Client: The target is a DUF1573 domain-containing protein from Bacteroidota: MRYTIFTLLLTGTILLQPAIAQESVVETNDYKISYELQDCHDIVNGMHRSYALVTFENKTNEEVTIFFDLEKYRNGVCRSCNNEDNGLHHSIILSSLETITGTCETSEPFLRVFNKHLDLDNHSTLTDLKFTNIELK

The starting minibinder is: VSEDDVITEYRKRYAIRLFRRFLKSDGSGDDREDLYYEITNLLYNLKDSGDEEFVELYEEFKKARR

In silico complex, binder last:
Amino acid sequence: MRYTIFTLLLTGTILLQPAIAQESVVETNDYKISYELQDCHDIVNGMHRSYALVTFENKTNEEVTIFFDLEKYRNGVCRSCNNEDNGLHHSIILSSLETITGTCETSEPFLRVFNKHLDLDNHSTLTDLKFTNIELK
Amino acid sequence: VSEDDVITEYRKRYAIRLFRRFLKSDGSGDDREDLYYEITNLLYNLKDSGDEEFVELYEEFKKARR
């Protein structure tokens, strides 16, 4: 009995895989791009949503512009990859050592990406968000 | 009037505003893709509402290309 409990405790290290849905963080010595899913509540309209809120960090002592592709996957398919003119390619200007984080109220689309409605059955949801082809200027 | 009925009515009004915003979008806004999926998920839940204005906008939305 004690032996069986001990074995369950070892297998009970569920925390051994803290692979919590950590987004694909892109990080170098010069910058960091990450996102976090957050619940956003619009009480006036009775709407409750999950968004991916994106953070950009300039780790340098110079003003930089980060150019990147925003690849939005919904039900496993990239929906932004075919929108070369304005849906895929983005840039953001960051001052020396500046961090910019999206909020529930942010209007900039690449800082606040729609995932799903919280209290509805969603036909499709955001399944991945990738930052690719990254260039600093 | 139940609390669920009130929430449903607010969502219908919101969905109609989103439809009109999407229809006015010229494709230069970065949120047109997000609007499409926000609307589509709402429509999935509202498709049998019986609201004639909503049905008309829904049919118009289905004709609009993403």

Consultant: All structures and binding effects here are computed predictions, not measurements.

Client: Binder Y10 grazes target V44 and N45, G29 grazes target N86, and E38 salt-bridges target R49 and contacts F114 and H117. Does Y10→A + G29→T + E38→H retain, exceed or fall short of the starting template's binding?

Consultant: It is predicted to fall far short, with no reliable pose. Losing the salt bridge may matter, but the mutations cannot be separated.

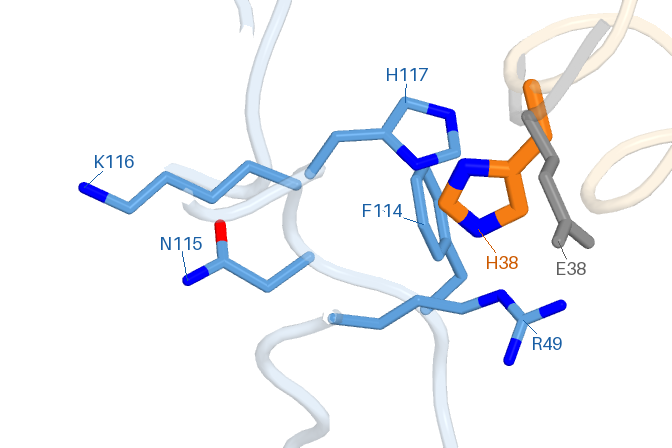
E38→H overlaid on the template's pose near target R49, F114 and H117, with the old side chain gray, the new orange and target residues blue. Throughout, dashed lines are the polar contacts of just the one model drawn; a bond that most other predictions lack is treated as absent in the text.

Client: Binder R11 pairs with target D119, Y14 lies against target N45, M47 and R49, D30 touches target H90 and P109, and D34 pairs with target K72 and R74. Would R11→K + Y14→A + D30→E + D34→T improve the template?

Consultant: No, a large predicted setback. Its placement is uncertain, plausibly because both aromatic packing and D34's charge disappear.

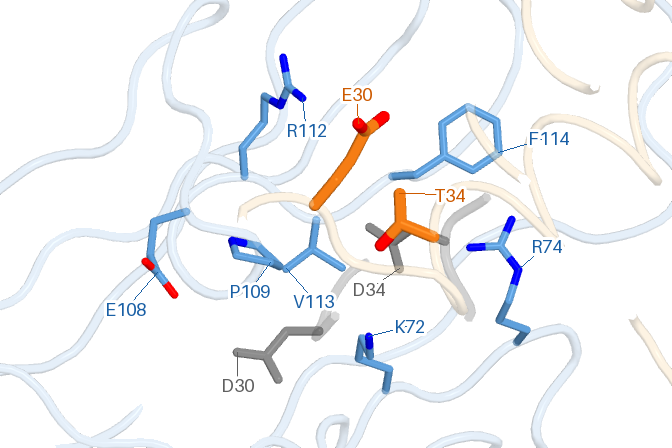
D34→T + D30→E near target K72, R74 and P109.

Client: Binder E33, on helix 2 with E38, also salt-bridges target K72 and R74. True or false: D30→Q + E33→N + E38→K costs binding.

Consultant: True, predicted binding drops, and no clear pose emerges. Removing acids and adding lysine probably suits this basic patch poorly.

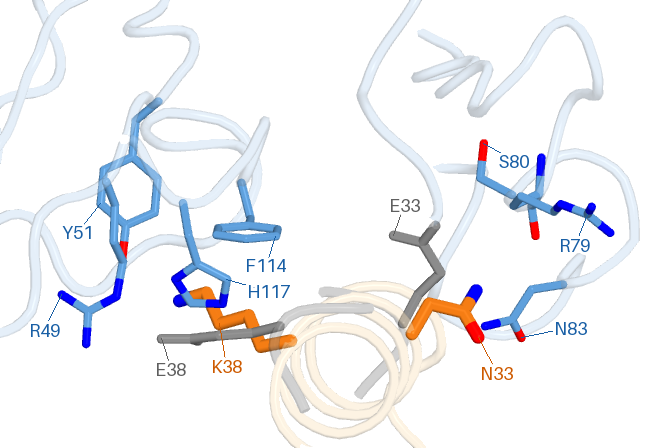
E38→K + E33→N overlaid on the template's pose near target R49 and R79.

Client: Binder Y44 rests against target H123. Does R11→K + D30→S + E33→D + Y44→Q help or harm?

Consultant: It harms predicted binding badly, leaving the pose unresolved. Positions 11 and 33 keep their charges, so side-chain geometry or the lost ring may matter.

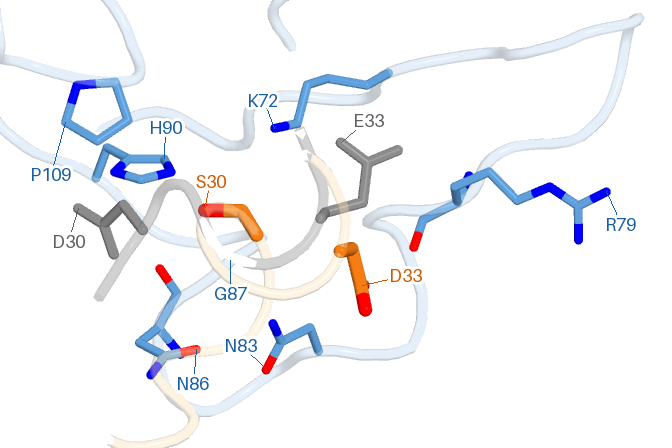
D30→S + E33→D overlaid on the template's pose near target K72, R79 and P109.

Client: Binder R17 hydrogen-bonds target N45, and D31 touches target P109. The binder's own N45 meets target L120 and D121's backbone. Is R17→Q + D31→I + N45→R favourable?

Consultant: No, it is modelled as strongly unfavourable, without a dependable pose. Arginine might crowd the target loop, though any of the three could contribute.

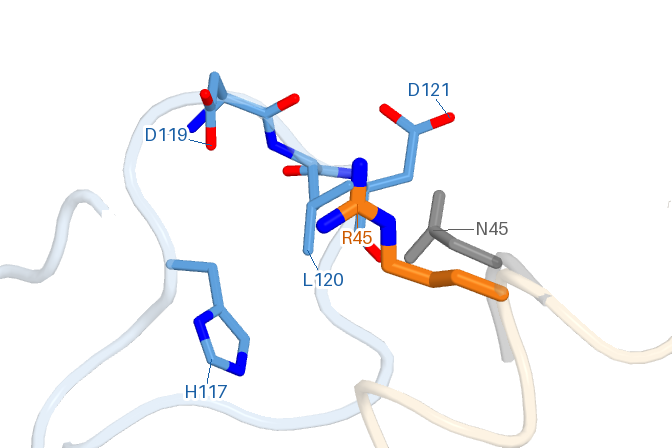
Binder N45→R overlaid on the template's pose near target L120 and D121.

Client: After D30→A alone, in the binder loop touching target H90 and P109, how well does the mutant bind?

Consultant: About as well, by prediction, so the template stays. Alanine keeps the P109 contact, and binder E33 now touches target S80. The acid at 30 appears dispensable.

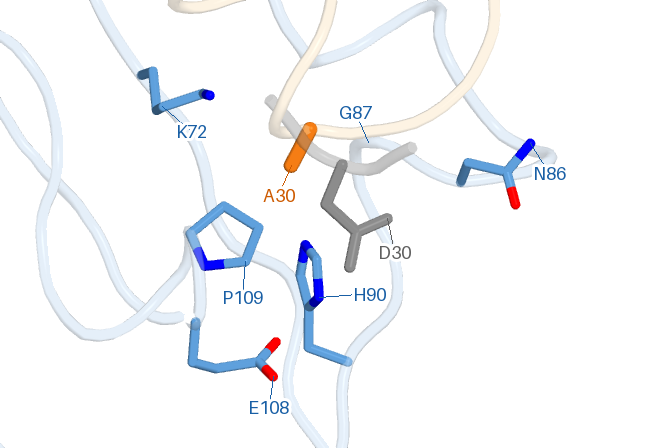
D30→A near target H90 and P109.

Client: Binder S28 brushes target N86, and L42 nestles against target M47 and H117. How does S28→E + D30→P + L42→N + N45→F compare with the template?

Consultant: It falls far short in predicted binding and has no trustworthy pose. Asparagine may spoil leucine's nonpolar packing, or proline may distort the loop.

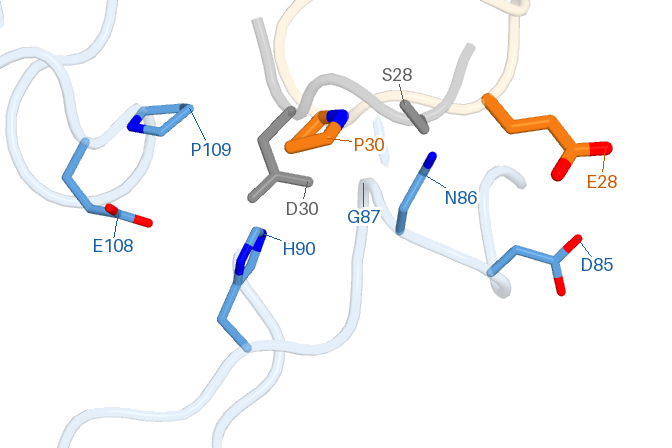
D30→P + S28→E overlaid on the template's pose near target N86 and P109.

Client: Binder T40, on helix 2, makes no consistent target contact. Would T40→E be an improvement?

Consultant: Yes, a predicted improvement, and it becomes the template. E40 lies against target H123 and hydrogen-bonds it, probably because glutamate reaches farther than threonine. Binder N41 also gains packing there, and E33 gains contacts with target S80.

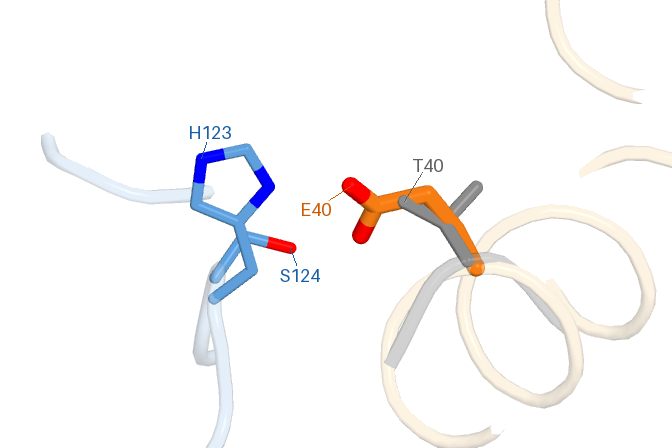
T40→E near target H123 and S124.

Client: Binder E33 now engages target K72, R79 and S80, while E40 and Y44 share target H123. True or false: E33→H + E40→A + Y44→K costs binding.

Consultant: True, a large loss is predicted, with no settled pose. Stripping two partners from target H123 is one plausible cause.

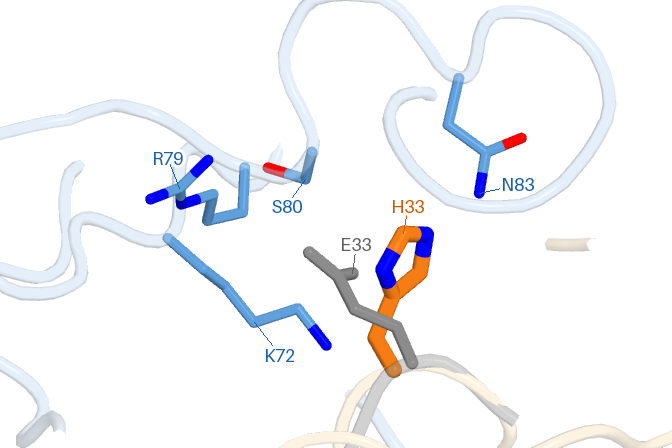
E33→H overlaid on the template's pose near target K72, R79 and S80.

Client: Binder S28's backbone bonds to target N86. On helix 3, Y58 grazes target H123 and K62 has no lasting contact. Does S28→Y + Y44→Q + Y58→R + K62→E help or harm?

Consultant: It greatly harms modelled binding. Q44 touches target H123 and bonds to its backbone, but binder E40 loses its hydrogen bond, and the other new residues make no stable contact. Glutamine may replace the ring poorly, though nothing isolates that.

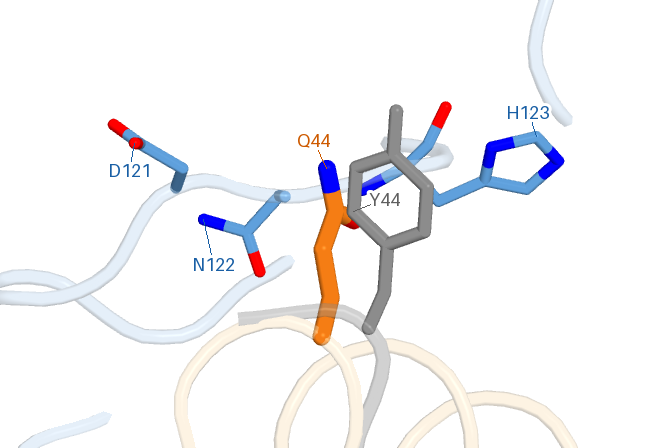
Y44→Q near target D121, N122 and H123.

Client: Binder Y14 hydrogen-bonds target R49, and D34 engages target K72 and F114. Is Y14→V + D34→N + E40→A + Y44→T favourable?

Consultant: No, it is predicted to be very unfavourable and cannot be placed reliably. Losing two rings and two acids probably weakens several patches together.

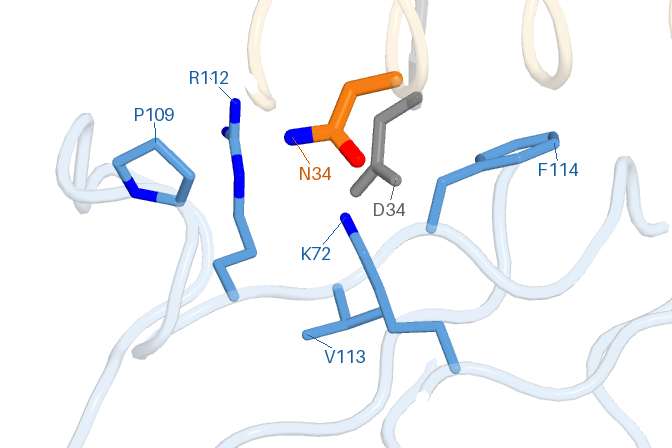
D34→N overlaid on the template's pose near target K72 and F114.

Client: Binder G29 skims target N86, D30 contacts target G87, H90 and P109, and binder N45 meets target L120 and D121. After G29→S + D30→H + N45→T, how well does it bind?

Consultant: Probably better, the prediction says, and all three enter the template. H30 bonds to target N86's backbone, S29 still only skims N86, and T45 preserves asparagine's contacts. Binder N41 loses its packing with target H123. The new loop bond may help, but credit cannot be assigned.

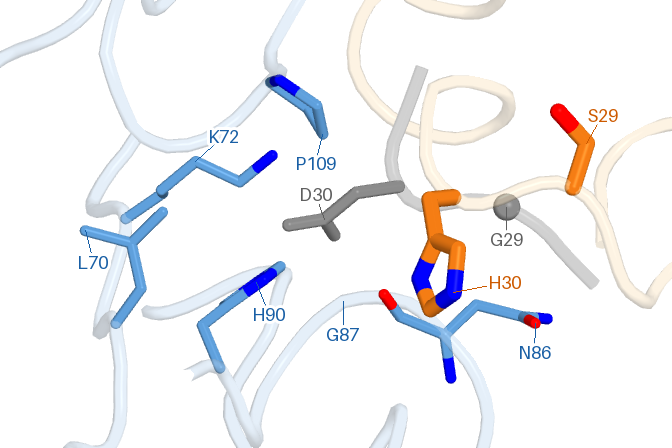
D30→H + G29→S near target N86, H90 and P109.

Client: Binder Y10 grazes target N45, E33 engages target K72 and S80, Y37 lies against target R74, R79 and F114, and N41 hydrogen-bonds target N122, H123 and S124. Does Y10→K + E33→Q + Y37→W + N41→P match, exceed or trail the template?

Consultant: It exceeds it in predicted binding and becomes the template. K10 packs against target N45, W37 against target R74 and S124, and P41 against target H117 and L120, while Q33 merely brushes target R79. Binder R11 adds contacts with target G46 and M47, and L42 with target L120. Added packing may outweigh the polar bonds lost at binder positions 33, 34, 41 and 45.

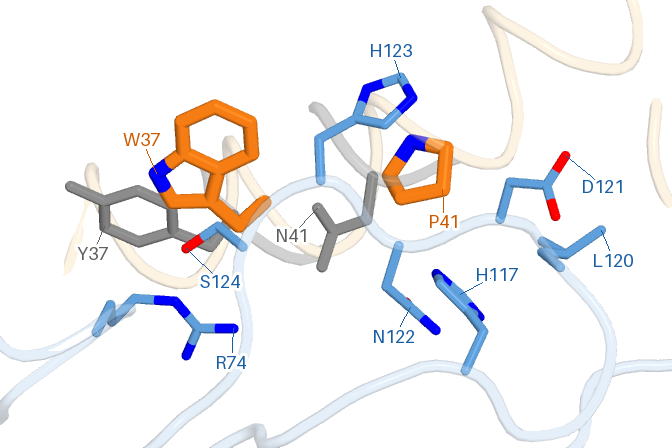
N41→P + Y37→W near target R74, H117, L120 and S124.

Client: Binder D31 now lacks a regular partner, E38 still pairs with target R49, and L42 touches target M47 and L120. Would D31→F + E38→L + L42→M improve things?

Consultant: No, a major computed setback, with uncertain placement. Leucine cannot form the salt bridge. Every mutant replacing E38 fares worse, though each carries other mutations.

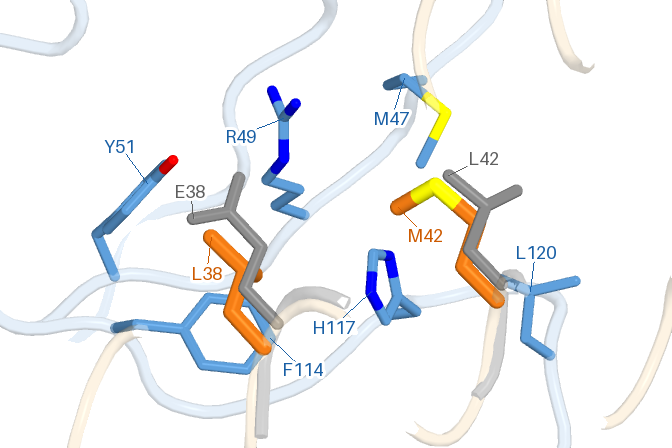
E38→L + L42→M overlaid on the template's pose near target M47, R49 and L120.

Client: Binder K47, on helix 2, has no persistent target contact. True or false: K47→I costs binding.

Consultant: True, much predicted binding is lost. Isoleucine has no such contact either, so the interface does not explain this.

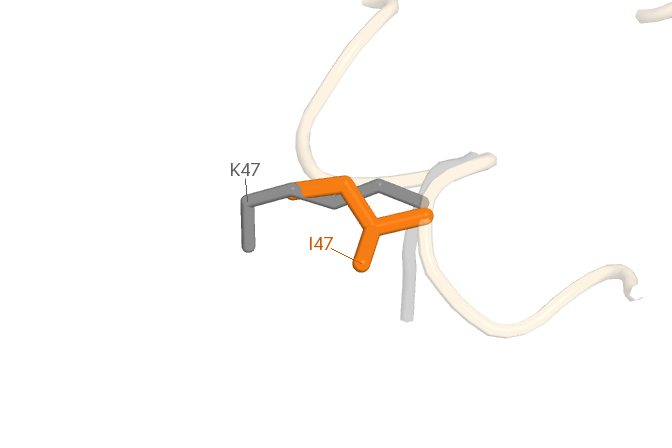
K47→I, with no target residue close enough to draw.

Client: Binder R17 bonds to target N45, D31 remains unengaged, and E40 and Y44 contact target H123. Does R17→I + D31→G + E40→Y + Y44→W help or harm?

Consultant: Neither, really: predicted binding is similar, and the template stays. I17 loses contact, G31 grazes target P109, and both new rings rest against target H123. Gains by binder H30, Q33 and W37, with target P109, R79 and F114 respectively, may offset the lost hydrogen bonds.

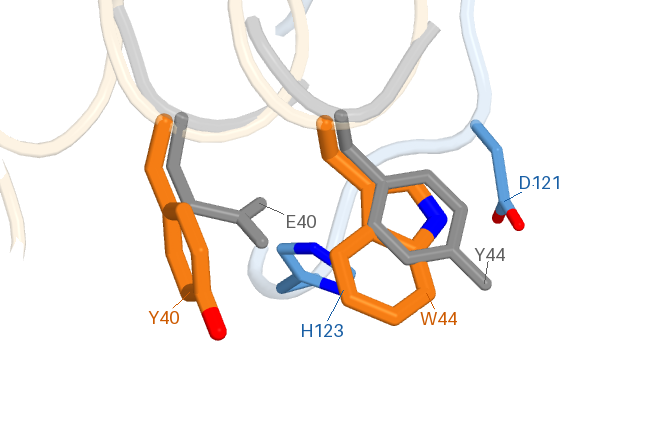
E40→Y + Y44→W near target D121 and H123.

Client: Which design is best overall?

Consultant: The one carrying Y10→K + G29→S + D30→H + E33→Q + Y37→W + T40→E + N41→P + N45→T, with a confident modelled interface and far better predicted binding than the start: VSEDDVITEKRKRYAIRLFRRFLKSDGSSHDRQDLYWEIEPLLYTLKDSGDEEFVELYEEFKKARR

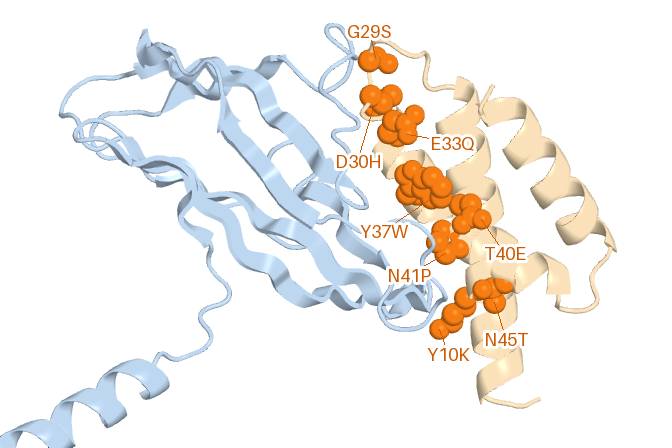
The final complex, target pale blue and binder pale orange, with side chains differing from the start as orange spheres.

Client: What does this target want from a binder?

Consultant: The predictions favour a helix 2 with acids at 34 and 38, facing target K72, R74 and R49. They favour glutamate at 40, the only gain traced to a single mutation, and an aromatic ring at 44, both against target H123. Binder W37 covers target R74 and S124, while P41, L42 and T45 supply largely nonpolar packing around target L120. On helix 1, R11 pairs with target D119, aromatic Y14 covers target M47 and R49, and long, polar K10 and R17 reach target N45.

The predictions argue against removing the acids at 34 and 38, the rings at 14 and 44, or leucine at 42, though that evidence comes from combined mutations. They also disfavour isoleucine at binder position 47, so a residue without target contacts is not automatically free to change.